Biochemist: The target is tRNA-specific adenosine deaminase from a Deltaproteobacteria bacterium: MTDEEYMRLALLEAESAYDLDEIPIGAVIVDENGRVISKGHNLKEGRKTPILHAEIVALLNLHTQTRRMYLDGCTMYVTLEPCPMCAAALVMERISRIVFAAEDLRYGACGSVYNLVEDRRLNHKIEVTRGVSRDEAEGLMKRFFSKLRED

The starting design is a 93-residue minibinder: NEEFDPEKFERTRKSFEDSPRAKALIERARKAFKSGDDEEMYDALEEAYELAHEKIMEAIENGEGREVILALAMAGAQLVLELLRMIRERRRQ

Predicted structure:
């Protein structure tokens, strides 16, 4: 499967968040064999605030549903560039690659505002691919915020 | 080659880790782990994420240096991942 095909799965997760009136960000984790081993989206599971960003939800689901300890050889596909906390978490989980669709020009920590994933002080370097399915991810975000303004 | 103060990095990281809120969240999660209160563990995880996110966003908005952002990101991620791994261990029991 291609990066765009995997990002489509992350976008389906983002659409699930959209349907729940959450910021439409989605993520999937793919193992070294090309299998999707976890998914997450911004989530409001009967709580007053979302638990976590899509990246952390995907990590939580992975850790509760599999025996995998570290993410060496794995790729995360996420529809919006990770923030500093999520980027640091992914470094600590030793993920090999992050692919993101839309840049985050306010808080993006995978090259737009900060670059924590290639920072040598964190003891692990992540390969980054940016802009895969950017227009679709940006379009979904624009539709979400337009909906909020109309209401 | 950005300006990086390793002493400020370590002070910031330790200040977050030793903060009353961070310590209380770890203790809260450990008590929930022992009592089997999974909902309380998820609540602690959410609050740990919110604490880390809040501190990082405050530092960014205040124009803090890169060493502060990195230190808070590392310390916050460490807290969140520790609680996440407690949830994993509880589920395996």
């Amino acid at each position: 499967m291609t990066d765009e095909e995997y990002m489509r799965l992350a976008l389906l997760e983002a659409e699930s968040a959209y349907d729940l009136d959450e910021i439409p960000i989605g993520a999937v984790i793919v193992d070294e064999n090309g299998r999707v081993i976890s998914k997450g989206h911004n989530l409001k599971e009967g709580r007053k605030t979302p638990i976590l960003h899509a990246e952390i939800v995907a990590l939580l689901n992975l850790h509760t549903q599999t025996r995998r300890m570290y993410l060496d050889g794995c790729t995360m596909y996420v529809t919006l560039e990770p923030c500093p906390m999520c980027a640091a978490a992914l470094v600590m989980e030793r993920i090999s690659r992050i692919v993101f669709a839309a840049e985050d020009l306010r808080y993006g920590a995978c090259g737009s505002v900060y670059n924590l994933v290639e920072d040598r002080r964190l003891n692990h370097k992540i390969e980054v691919t940016r802009g895969v399915s950017r227009d679709e991810a940006e379009g979904l975000m624009k539709r979400f915020f337009s909906k909020l303004r109309e209401d | 080659n950005e300006e990086f103060d390793p002493e400020k990095f370590e002070r910031t990281r330790k200040s977050f880790e030793d903060s009353p809120r961070a310590k209380a969240l770890i203790e809260r999660a450990r008590k929930a782990f022992k009592s089997g209160d999974d909902e309380e563990m998820y609540d602690a995880l959410e609050e740990a994420y919110e604490l880390a996110h809040e501190k990082i966003m405050e530092a960014i908005e205040n124009g803090e240096g890169r060493e502060v952002i990195l230190a808070l990101a590392m310390a916050g991620a460490q807290l969140v991942l520790e609680l996440l791994r407690m949830i994993r261990e509880r589920r395996r029991q």

Where does it sit?

Structural biologist: Its helices 3 and 4 cover a largely hydrophobic surface, including target L60, P84, M85 and M92, bordered by loops. These structures and binding outcomes are predicted, not measured. Each candidate modifies the best design so far, the template.

Biochemist: How does E39W+I60K compare with the starting template?

Structural biologist: Its predicted affinity falls far short. On helix 3, W39 loses the salt bridge to target R47. K60 reaches the backbone of target R106 but gives up isoleucine's packing against target Y114. Either loss could matter.

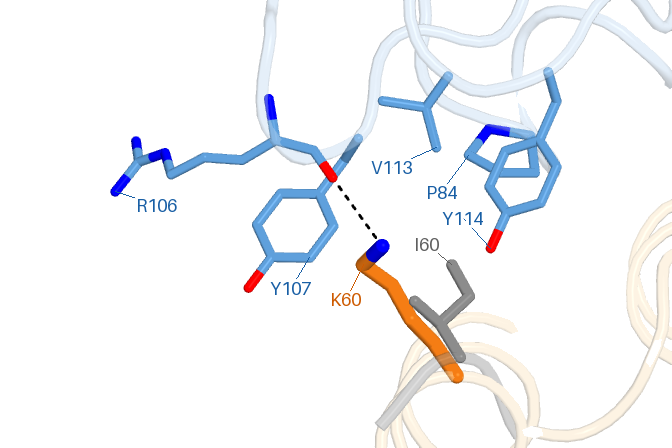
I60K near target R106, Y107 and Y114, with the old side chain gray, the new orange and target residues blue. Throughout, dashed lines are the polar contacts of just the one model drawn; some don't hold up in repeat predictions, and the text doesn't count them.

Biochemist: Does binding rise after E61D+M74A+G76D?

Structural biologist: No, predicted binding falls sharply, and no reliable pose emerges. Alanine may remove helix 4's packing against target M92 and L122, while D76 may force a charge against target M85.

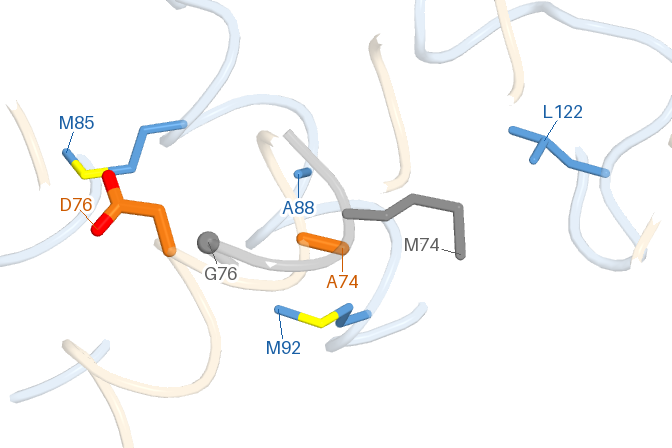
M74A+G76D with target M85, A88, M92 and L122.

Biochemist: Is binding preserved, improved or reduced following E39D+Y49R?

Structural biologist: Greatly reduced, in the prediction. D39 loses the bridge to target R47. R49 keeps target L52 and M85 but loses tyrosine's contacts with target H53 and I56. A charged chain probably replaces that ring poorly.

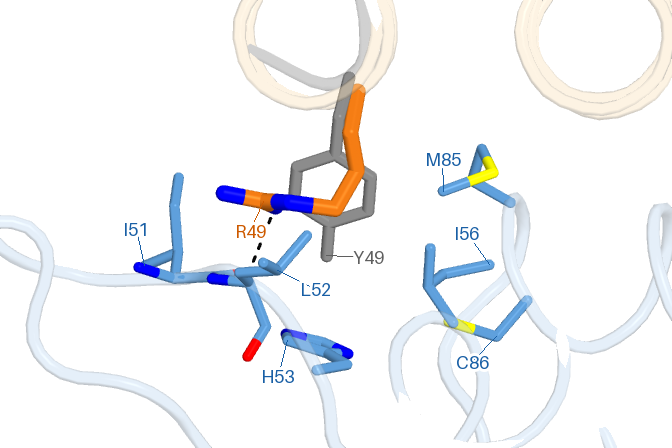
Y49R with target L52, H53, I56 and M85.

Biochemist: Does M74F+R92L make the binder stickier?

Structural biologist: Yes, it is predicted to be stickier, and becomes the template. F74 keeps target M92 and trades target L122 for A88, V91 and L116. L92 removes a positive charge beside target R67. Broader packing or relieved repulsion could explain the gain.

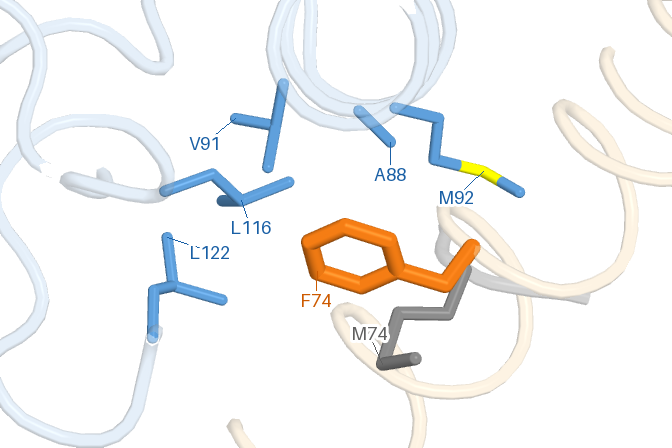
M74F with target A88, V91, M92 and L116.

Biochemist: True or false: E47Q+E61D binds less well than the template.

Structural biologist: False; modelled binding is about equal, so the template stays. Binder position 47 has no lasting contact either way, and D61 only grazes target Y107.

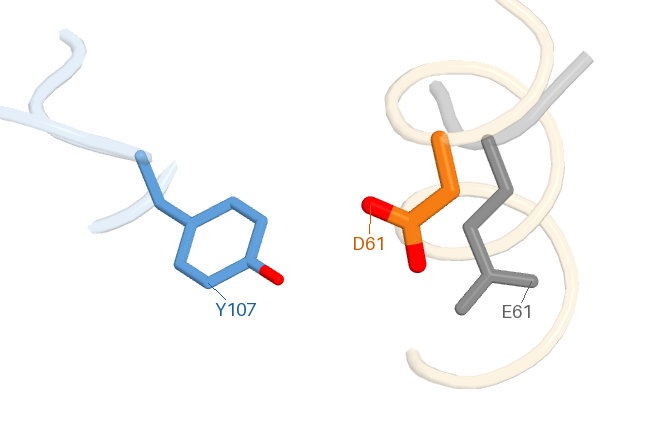
E61D with target Y107.

Biochemist: Has binding improved with Q78N+R88F?

Structural biologist: No, predicted binding has declined steeply. N78 still touches target M92. F88 lies against a target loop but cannot make arginine's hydrogen bonds to the backbone of target T66 and R67, the likelier cost.

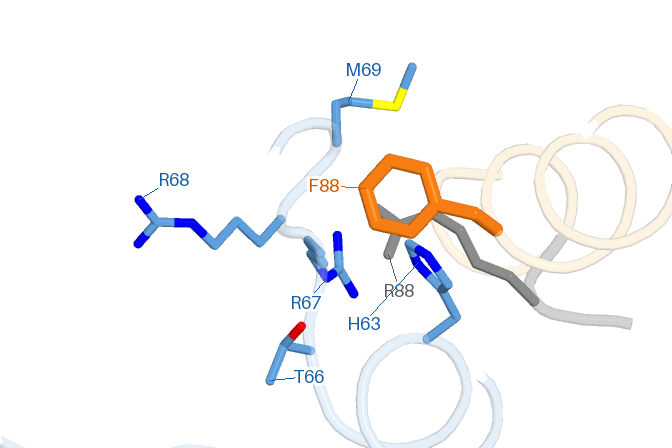
R88F with target T66, R67 and M69.

Biochemist: How does E61D+L70Y compare with the template?

Structural biologist: It outperforms it in predicted affinity and replaces it. Y70 on helix 4 keeps leucine's contact with target L116, adds target Y114 and hydrogen-bonds to the backbone of target N115. Since E61D appeared in a neutral pair earlier, tyrosine is probably responsible.

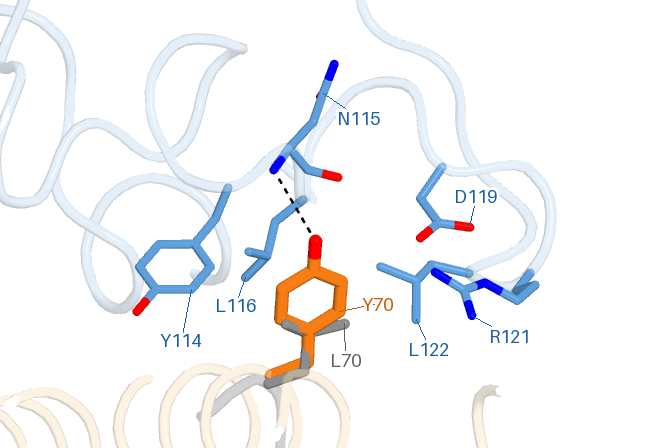
L70Y with target Y114, N115 and L116.

Biochemist: Does binding rise after A77V+Q78Y?

Structural biologist: No, it is predicted to fall. Binder A77 sits against target A88 and A89; valine adds target M85 and M92, while Y78 stays on target M92. Binder L81 and L84 each lose some packing, suggesting that added bulk shifts helix 4.

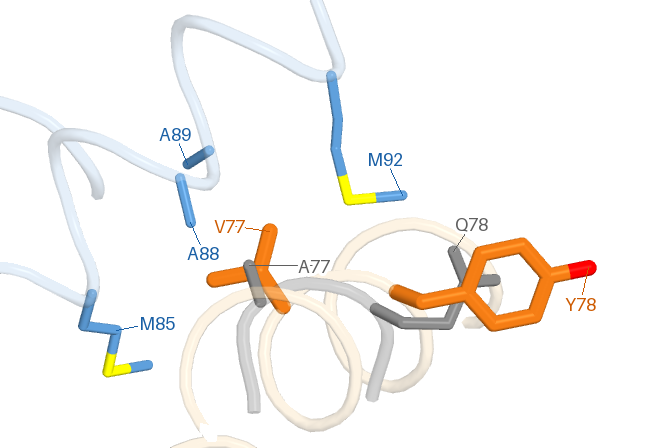
A77V+Q78Y with target M85, A88, A89 and M92.

Biochemist: Is binding preserved, improved or reduced following F4W+D61K+V80F?

Structural biologist: Preserved, as modelled. W4 still meets target R121, and K61 leaves target Y107. F80 adds target I56 to its contact with M85, but packing on target L59 and L60 thins elsewhere, perhaps cancelling the gain.

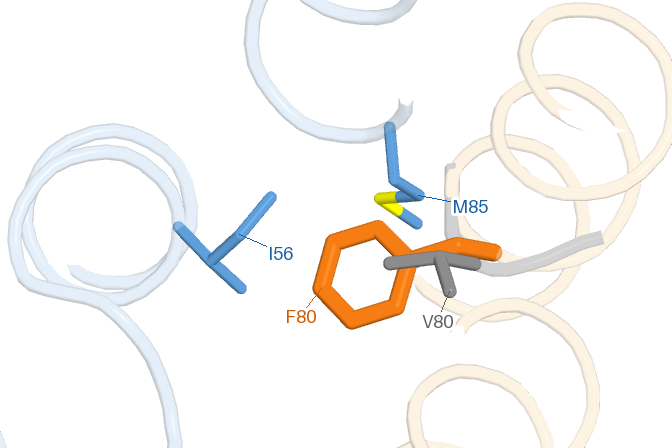
V80F with target I56 and M85.

Biochemist: Does R66E+L84M make the binder stickier?

Structural biologist: No, about equally sticky by prediction. E66 exchanges a hydrogen bond to the backbone of target V113 for a salt bridge to target R121, but approaches the target's negative D119. M84 covers target L59, L60 and H63, as leucine does.

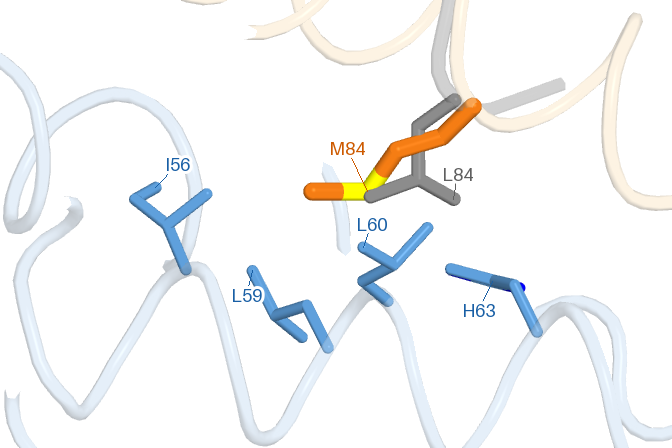
L84M with target L59, L60 and H63.

Biochemist: True or false: E50M+R66L weakens binding.

Structural biologist: False; it is expected to bind about as well. M50 loses contact with target P50, while L66 swaps arginine's hydrogen bond for packing against target Y114. The template stays.

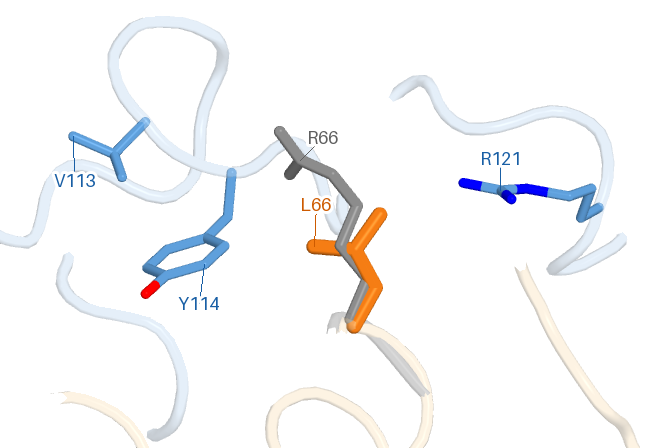
R66L with target V113, Y114 and R121.

Biochemist: Has binding improved with L45F+E47Q+H53Q?

Structural biologist: Yes, predicted binding has improved, making this the template. On helix 3, position 45 moves from target L60 to target L52 and I56, hydrophobic partners suited to a ring. Binder Y49 gains a hydrogen bond to the backbone of target H53. Q47 has no steady partner and Q53 only brushes the target, so F45 is a plausible but unisolated contributor.

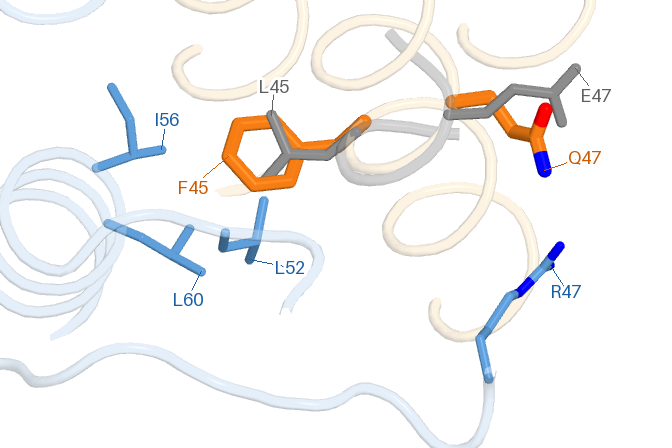
L45F+E47Q with target R47, L52, I56 and L60.

Biochemist: How does A73F+R91H compare with that template?

Structural biologist: It falls far short in predicted affinity. H91 keeps target T64. F73 reaches beyond target P84 to Y114 and L116, but binder Y42, F45 and Y49 all lose contacts. The ring may wedge the surfaces apart.

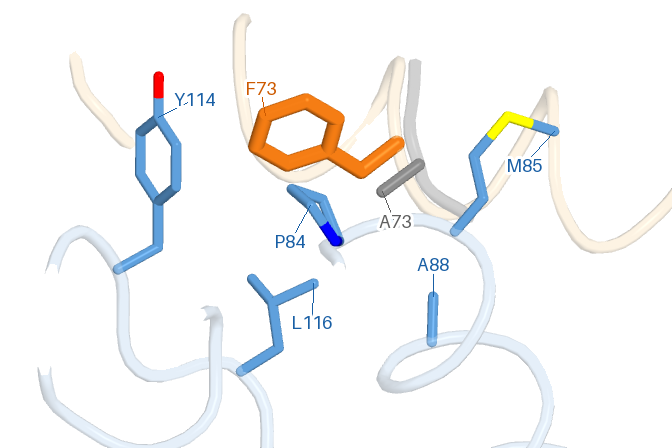
A73F with target P84, Y114 and L116.

Biochemist: Does binding rise after Y70F+A73H?

Structural biologist: No, computed binding drops sharply. F70 lacks the hydroxyl for bonding to target N115 and retains only target L116. H73 adds bulk at target P84, and the same helix 3 contacts disappear, again suggesting crowding.

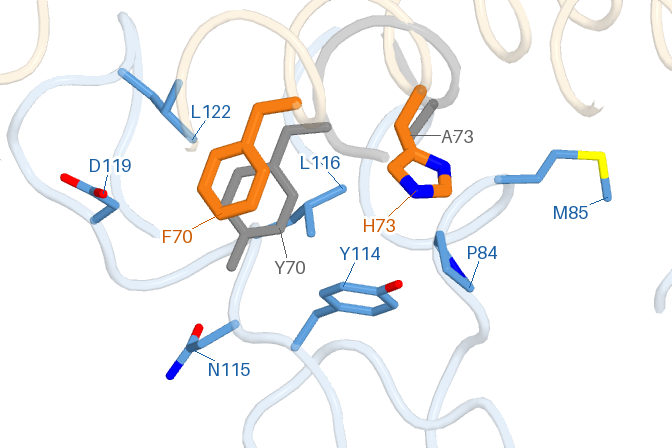
Y70F+A73H with target P84, N115 and L116.

Biochemist: Is binding preserved, improved or reduced following I69V+R85Y?

Structural biologist: Preserved, in the prediction. V69 retains target P84 and Y114. Y85 replaces the salt bridge to target E93 with a hydrogen bond and rests against target H63 and M69, apparently an even exchange.

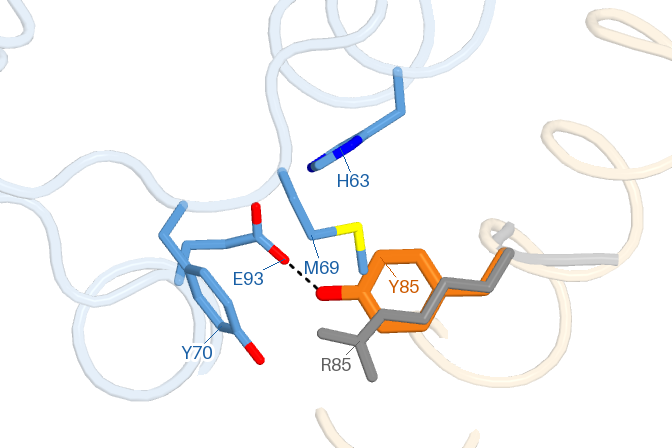
R85Y with target H63, M69 and E93.

Biochemist: Does F74I+Q78H make the binder stickier?

Structural biologist: No, it is modelled as about equally sticky. I74 keeps target M92 and L122 while releasing target A88, V91 and L116. H78 stays on target M92, which binder A77 now also touches, possibly compensating.

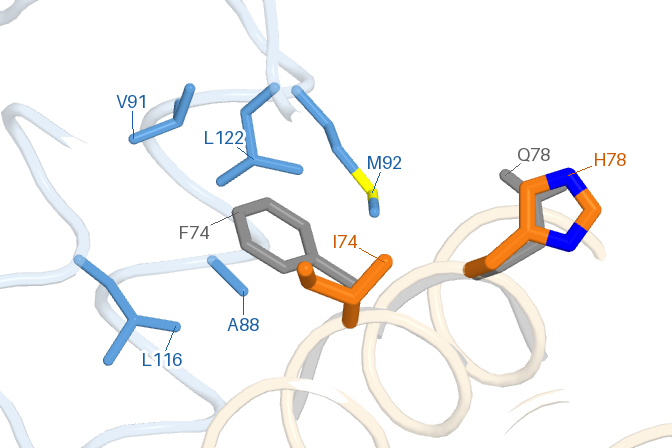
F74I+Q78H with target A88, M92 and L122.

Biochemist: True or false: F74M+Q78M binds less well than the template.

Structural biologist: False; predicted binding is similar. M74 narrows its contacts to target M92 and L122, and M78 keeps target M92. The ring at binder position 74 thus looks dispensable here, which cautions against crediting it for the earlier gain.

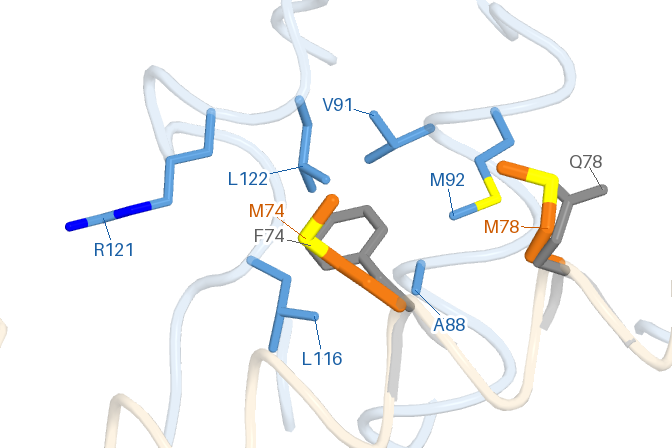
F74M+Q78M with target V91, M92 and L122.

Biochemist: Has binding improved with Y70H+L84F+R88M?

Structural biologist: No, predicted binding has declined greatly. H70 bonds to target D119 and R121 but loses target Y114, N115 and L122. F84 keeps target L60 but loses L59 and H63. M88 forfeits arginine's backbone hydrogen bonds, echoing R88F, although all three changes may contribute.

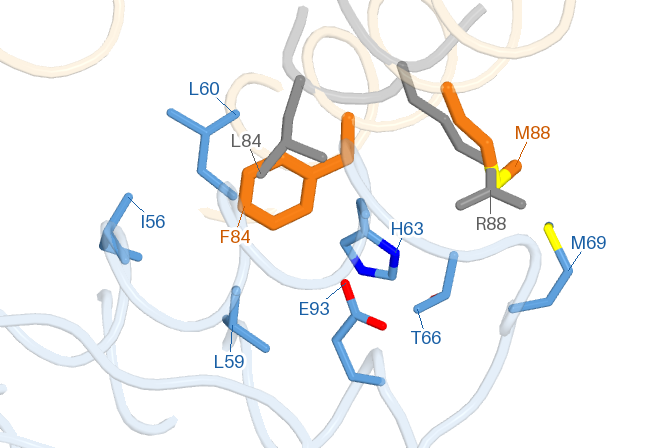
L84F+R88M with target L59, L60, H63 and T66.

Biochemist: Which design is best overall?

Structural biologist: The one carrying L45F+E47Q+H53Q+E61D+L70Y+M74F+R92L, predicted to bind far better than the start: NEEFDPEKFERTRKSFEDSPRAKALIERARKAFKSGDDEEMYDAFEQAYELAQEKIMEAIDNGEGREVIYALAFAGAQLVLELLRMIRERRLQ

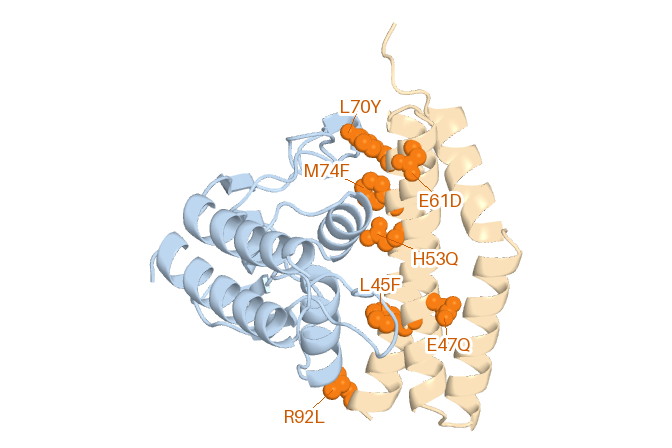
The final complex, with the target pale blue, the binder pale orange and changed side chains as orange spheres.

Biochemist: What does this target want from a binder?

Structural biologist: The predictions favor a hydrophobic face on two helices, flanked by hydrogen bonds to the backbone of target loops. On binder helix 3, that means aromatic F45 and Y49 against target L52 and I56, and nonpolar I60 against target Y107 and Y114. On helix 4, it means Y70 reaching target N115, a hydrophobic residue at 74, leucine or methionine at 84, and R88 bonding to the backbone around target T66 and R67.

Binder positions 66 and 85 tolerate different chemistry, while 73, 76 and 77 seem best kept small. The predictions disfavor positive charge at binder positions 49 and 60, and nonpolar replacements for R88. Because the changes come in groups, these preferences remain inferences.